Q: How can a nanobody grip a largely polar site, where acidic side chains, serines and a histidine are already well served by water? The target is a Fis family transcriptional regulator from Alteromonadales.

Target: MTKTQKQRDKQIRAALTKACESIKDSVAGFSYLTHTVDLNNEANTLKVNCYFEDTIVLNNADSEIEHLKSIILSQLASIKLPIKPSHIVFFAN

Starting nanobody: QVQLQESGGGLVQAGGSLRLSCAASERLSSLKRTGWYRQAPGKEREFVATIYRDGYTDYADSVKGRFTISRDNAKNTVYLQMNSLKPEDTAVYYCAASLRGGSKRYDYWGQGTQVTVSS

Predicted structure:
């Protein structure tokens, strides 16, 4: 990675860390998130993987899913990285 | 222990407006979320609206565009502004809240306030 890419990678990680902290405060049943990104094509390749405690919690979390998306999208927007909501994907542990 | 006190229910004609209040015994910043459910006779209790600690709001499809949830943190109070009321909005309205760190969707419930919409 270039020096500029390393700095951008840190910005993305920091934004998603802030999102994770906020989600844990607000969204019931959330466990953790991970991400993947190609720094040469950020907006089209950033994927955020969100994990709920179990399948039952995930199936009952419709309003929590939209709130979780809004938190992630807001944090990414703050670093000028608007992504489509479809790049945020949900799993049960 | 969080105590929730609802007020503002009553009788109103269809097309009218009503504002419900829910006073909390704790600071709203201590709550993960506060919201409203309703229950009509013979029906299951249904979700109406919620406001989260971070200010995010969510609404049931049946009330979107007509109802607005808001809060006044200084007064520890959450409001439900109900406009364009319909007879099908007739129900007992319950305030509900959950604490930060709690695993349940809602931990505390008020006693309810009756809303009756006449045609």
């Amino acid at each position: 990675m270039t020096k500029t890419q390393k700095q951008r990678d840190k910005q993305i990680r920091a934004a998603l860390t802030k999102a994770c902290e906020s989600i844990k405060d607000s969204v019931a049943g959330f466990s953790y998130l991970t991400h993947t990104v190609d720094l040469n094509n950020e907006a089209n390749t950033l994927k955020v993987n969100c994990y709920f405690e179990d399948t039952i919690v995930l199936n009952n979390a419709d309003s929590e899913i939209e709130h979780l998306k809004s938190i992630i999208l807001s944090q990414l927007a703050s670093i000028k990285l608007p992504i489509k909501p479809s790049h945020i994907v949900f799993f049960a542990n | 222990q969080v105590q929730l006190q609802e007020s503002g229910g009553g009788l109103v004609q269809a097309g009218g407006s009503l504002r419900l209040s829910c006073a909390a015994s704790e600071r709203l910043s201590s709550l993960k979320r506060t919201g409203w459910y309703r229950q009509a006779p013979g029906k299951e209790r249904e979700f109406v609206a919620t406001i989260y600690r971070d200010g995010y709001t969510d609404y049931a499809d049946s009330v979107k565009g007509r109802f607005t949830i808001s809060r006044d943190n200084a007064k520890n109070t959450v409001y439900l502004q109900m406009n364009s009321l319909k007879p099908e909005d007739t129900a007992v309205y319950y305030c509900a809240a959950s604490l930060r760190g709690g695993s349940k969707r809602y931990d505390y419930w008020g006693q309810g306030t009756q809303v009756t919409v006449s045609s």

A: It has to replace that water with complementary contacts. All structures and binding changes here are computed, with none measured in a lab. Numbering is sequential along each chain, not by an antibody scheme.

Q: Binder Y52, in CDR2, rests on target S26 and H67 and hydrogen-bonds to E64, while binder D58 grazes target S63. Is binding worse or better with Y to H at position 52 and D to Y at position 58?

A: Worse, most likely. No reliable pose emerges, and this pair alone cannot separate the two effects.

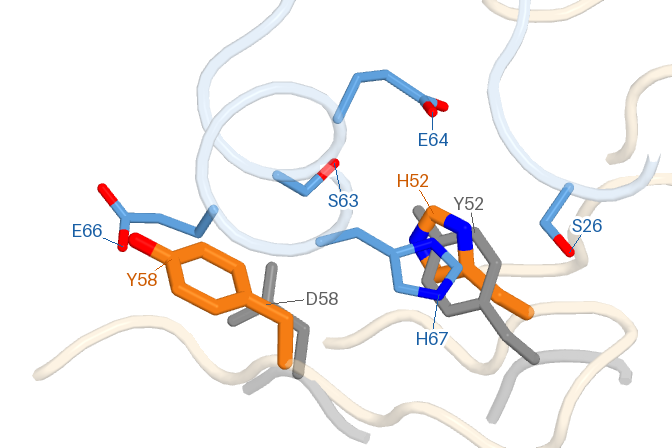
Y to H at position 52 and D to Y at position 58, with old side chains gray, new ones orange, and target residues including S26, S63, E64 and H67 blue. Each close-up shows one of several predicted models, with close polar atoms joined by dashes; the text goes by what most predictions agree on, which may be fewer bonds.

Q: Binder D54 lies against target H67 and hydrogen-bonds to it. Which way does binding move with D to T at position 54 plus Y to H at position 52?

A: Downward, by prediction. The placement is uncertain, though the shared histidine is now a suspect.

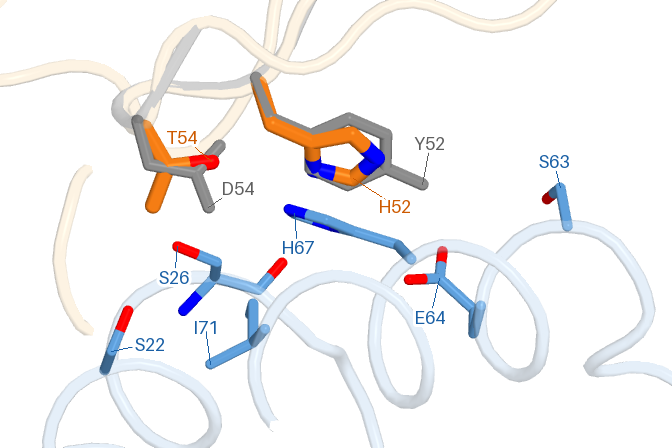
Y to H at position 52 and D to T at position 54, overlaid on the earlier pose near target S26, E64 and H67.

Q: Is Y to H at position 52 alone a downgrade?

A: Yes, a predicted downgrade, again without a dependable pose. The shorter histidine may not span tyrosine's contacts.

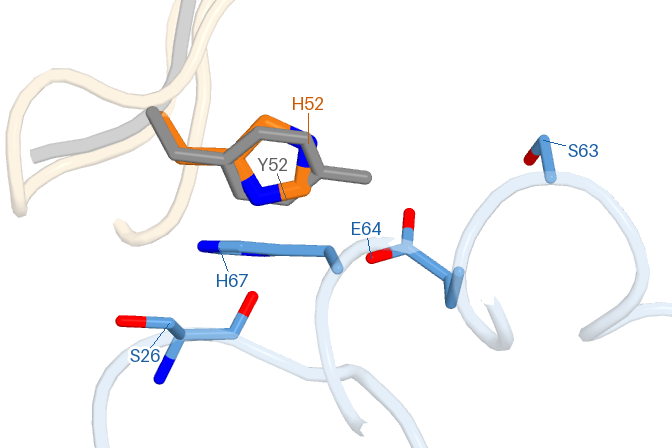
Y to H at position 52, near target S26, E64 and H67.

Q: In CDR1, S30 has no lasting contact and K32 leans on target D25 and S26. Is binding worse or better with S to D at position 30 and K to V at position 32?

A: Far better, most likely, and both carry forward in the best design so far. The binder shifts: V32 touches target S26, D30 stays free, and G101 gains a backbone-to-backbone hydrogen bond with target A28. That reseating may explain the gain, but neither substitution can take sole credit.

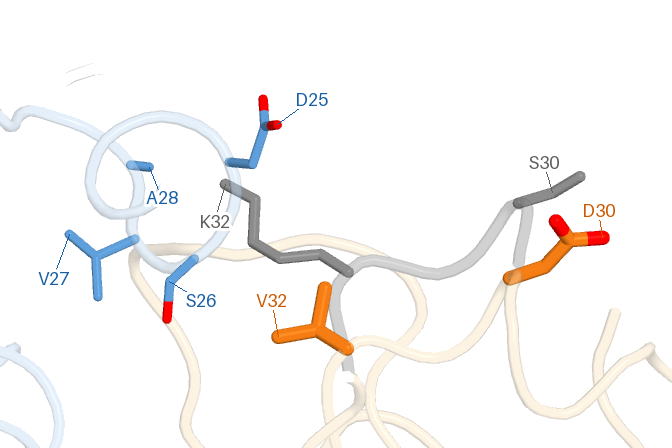
S to D at position 30 and K to V at position 32, with target D25 through A28.

Q: Binder D54 still bonds to target H67, and Y56 covers target H67 and S70. Where does binding go with D to N at position 54 and Y to N at position 56?

A: Sharply downward in the prediction, with no trustworthy pose. Losing the charge, the ring or both could be responsible.

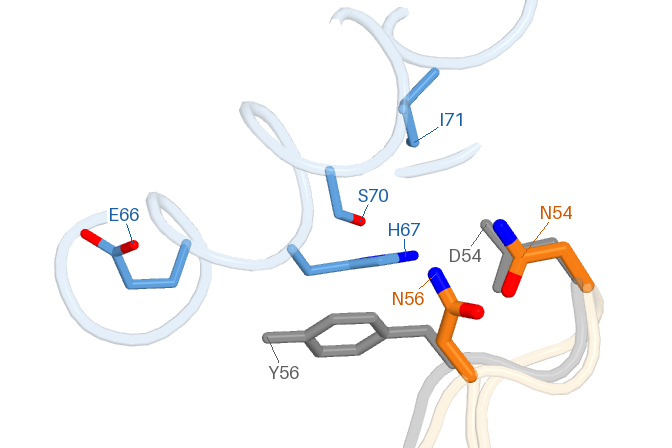
D to N at position 54 and Y to N at position 56, overlaid on the earlier pose near target H67 and S70.

Q: Binder R33, in CDR1, forms a salt bridge with target E64. Is R to A at position 33 a downgrade?

A: Yes, a large one is expected. The pose is unresolved, but alanine cannot pair with a carboxylate, which probably matters.

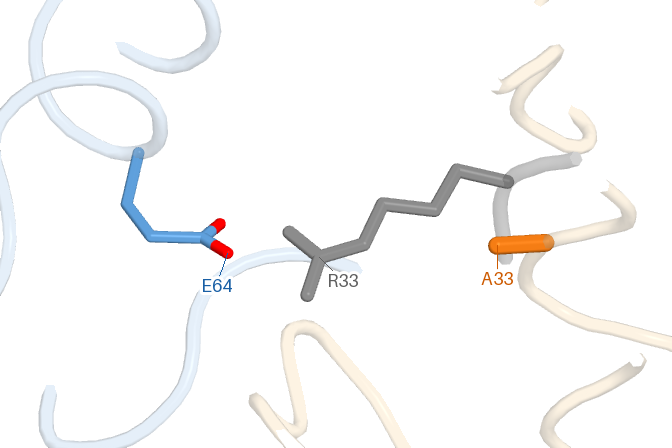
R to A at position 33, near target E64.

Q: Binder Y52 now rests on target H67. Does Y to K at position 52 make binding worse or better?

A: Much worse, most likely, with no clear placement. A flexible cation seems a poor replacement for a flat ring.

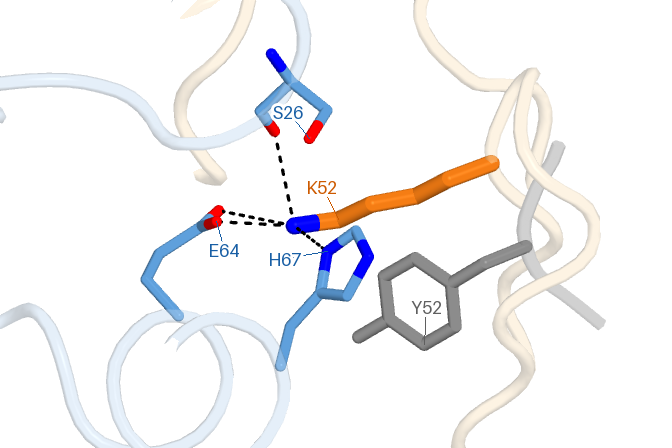
Y to K at position 52, near target S26, E64 and H67.

Q: Which way does binding move with D to S at position 54, a hydrogen-bond partner of target H67?

A: Far downward, as modelled, leaving the contacts uncertain. Serine, like threonine and asparagine, lacks the carboxylate that may suit this histidine.

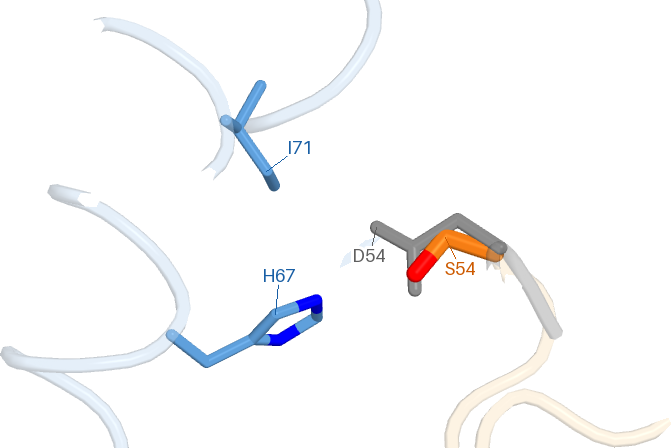
D to S at position 54, overlaid on the earlier pose near target H67 and I71.

Q: Binder S103, in CDR3, just brushes target N60. Is S to G at position 103 a downgrade?

A: Yes, a large predicted one, without a reliable pose. So faint a contact does not explain it.

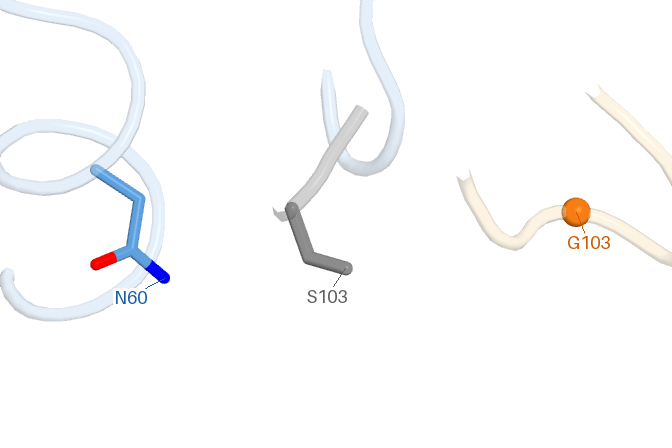
S to G at position 103, overlaid on the earlier pose near target N60.

Q: Binder Y52 and Y56 both meet target H67. Is binding worse or better with Y to L at position 52 and Y to I at position 56?

A: Far worse, most likely. No pose is convincing, and hydrophobic bulk may be insufficient without the rings.

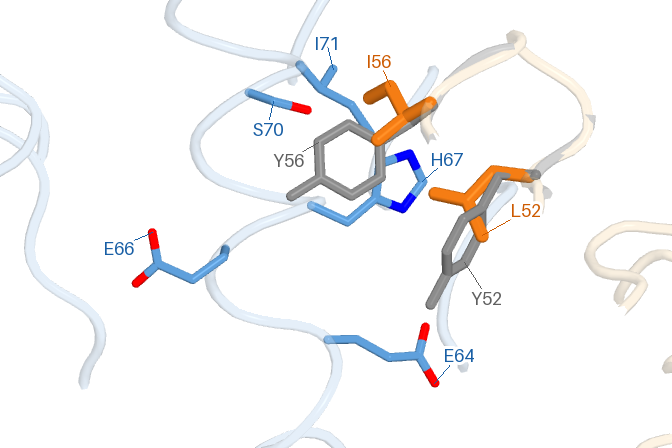
Y to L at position 52 and Y to I at position 56, overlaid on the earlier pose near target E64, H67 and S70.

Q: Binder Y56 touches target H67 and S70, and G101 bonds to target A28. Where does binding go with Y to Q at position 56 and G to N at position 101?

A: Steeply downward, by prediction, with the placement in doubt. Lost ring packing or a strained CDR3 backbone could each contribute.

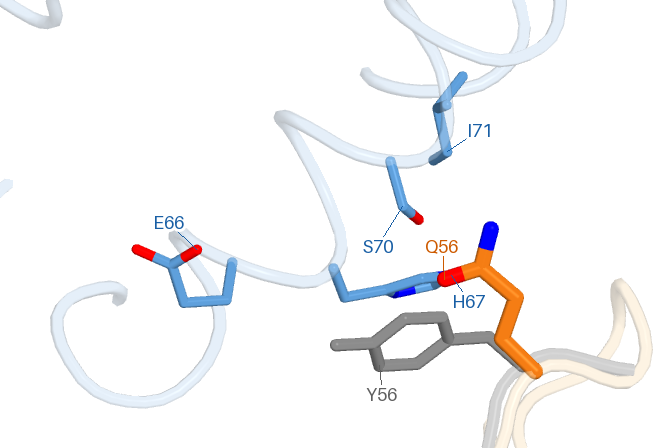
Y to Q at position 56, overlaid on the earlier pose near target H67 and S70.

Q: Is Y to L at position 52, beside target H67, a downgrade by itself?

A: Yes, a computed downgrade. L52 meets target E64 in a shifted pose, where V32 gains target V27 and A28, and D54 hydrogen-bonds to target S26. These apparently fail to repay the lost packing of D54 on target H67 and Y56 on target S70, and G101's broken bond to target A28.

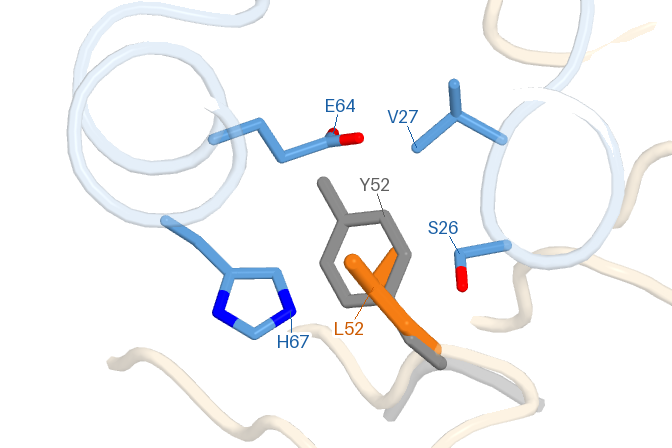
Y to L at position 52, with the old binder overlaid on the new pose near target E64 and H67.

Q: Binder R33 pairs with target E64, and Y56 lies on target H67 and S70. Is binding worse or better with R to T at position 33 and Y to I at position 56?

A: Much worse, most likely, with no settled pose. The missing salt bridge is a plausible cause, though the ring goes too.

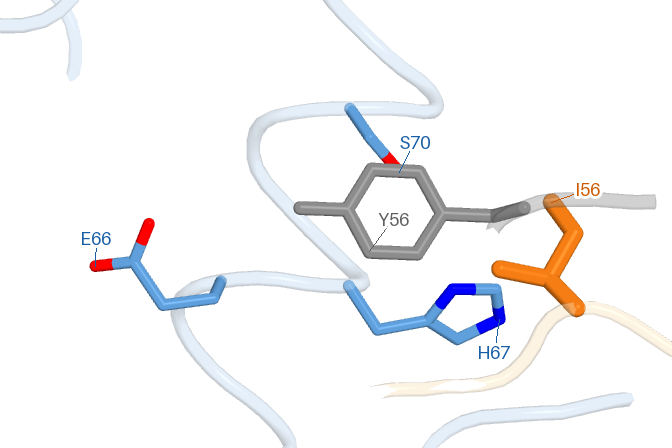
Y to I at position 56, near target E66, H67 and S70.

Q: Binder V32 touches target S26. Which way does binding move with V to Y at position 32?

A: Strongly upward in the prediction, making this, with D30 retained, the best design so far. Y32 nestles against target S26, V27, E64 and H67, hydrogen-bonding to the last two. Binder R53 adds a hydrogen bond to target S26, and K104 reaches target N60. The ring probably fills space that valine leaves open while delivering a hydroxyl to polar partners.

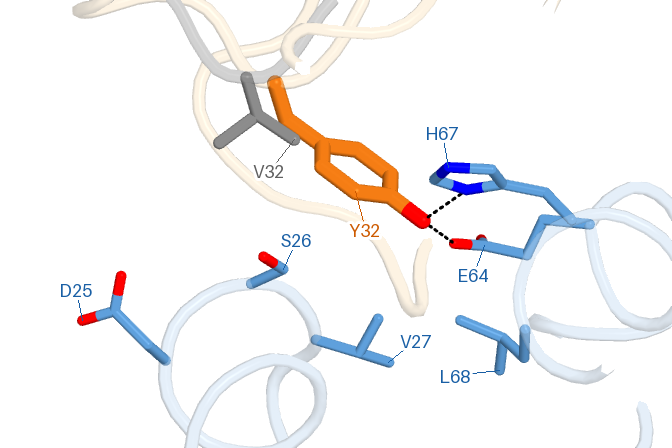
V to Y at position 32, near target S26, V27, E64 and H67.

Q: With Y32 so placed and Y56 on target H67 and S70, is Y to S at both positions 32 and 56 a downgrade?

A: Yes, a large one is predicted, with no secure pose. Serine keeps a hydroxyl but presumably lacks the reach and packing surface.

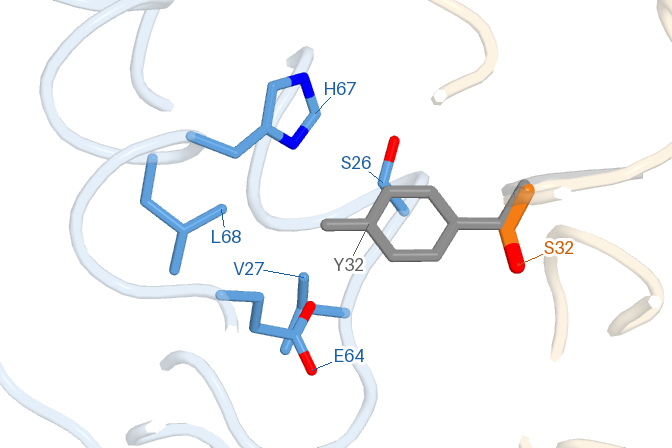
Y to S at position 32, overlaid on the earlier pose near target S26, E64 and H67.

Q: Is binding worse or better with R to Y at position 33, the salt-bridge partner of target E64?

A: Far worse, most likely, and the contacts are unclear. With both small and large neutral replacements losing, charge looks important.

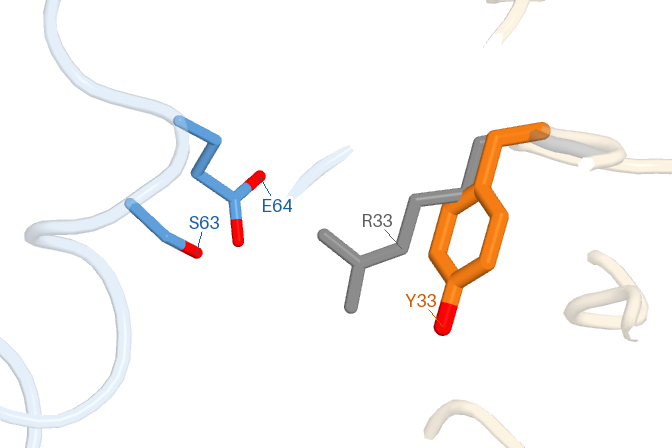
R to Y at position 33, overlaid on the earlier pose near target S63 and E64.

Q: Binder R53 makes a salt bridge with target D25 and a hydrogen bond with S26, while binder S103 skims target N60 and E64. Where does binding go with R to W at position 53 and S to A at position 103?

A: Far downward, as computed. In a shifted pose, W53 hydrogen-bonds to target S26 and lies against it and I71, while A103 grazes target A28. Binder R100 trades its hydrogen bond to target K24's backbone for one to S26. Losing the salt bridge and Y32's hold on target H67 may explain the drop, but neither substitution is isolated.

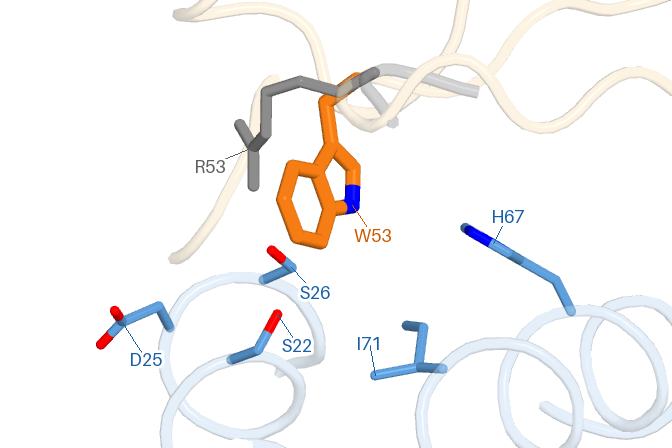
R to W at position 53, near target D25, S26, H67 and I71.

Q: Which design is best overall?

A: The one with S to D at position 30 and K to Y at position 32. It is predicted to bind far better than the start, with moderate confidence in its interface.

Its sequence: QVQLQESGGGLVQAGGSLRLSCAASERLSDLYRTGWYRQAPGKEREFVATIYRDGYTDYADSVKGRFTISRDNAKNTVYLQMNSLKPEDTAVYYCAASLRGGSKRYDYWGQGTQVTVSS

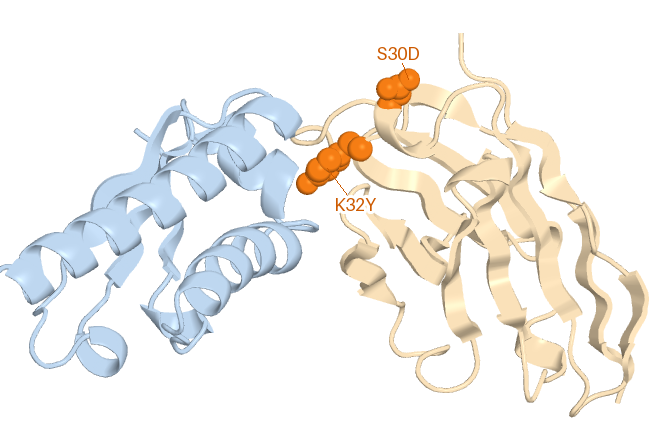
The final complex, with the target pale blue, the binder pale orange and side chains differing from the start as orange spheres.

Q: What does this target want from a binder?

A: The predictions favor surrounding target H67 with tyrosines at binder positions 32, 52 and 56 and an aspartate at 54, while arginines at 33 and 53 pair with target E64 and D25. Positions 53 and 56 change only alongside others, so their case is less direct.

In the modelled CDR3, R100 and K104 hydrogen-bond to the target backbone at K24 and N59. Binder G101 uses its own backbone to bond with target S26 and A28, as G102 does with target E64.

The predictions argue against neutralizing R33 or D54, replacing the tyrosines with smaller or nonaromatic residues, and putting glycine at position 103.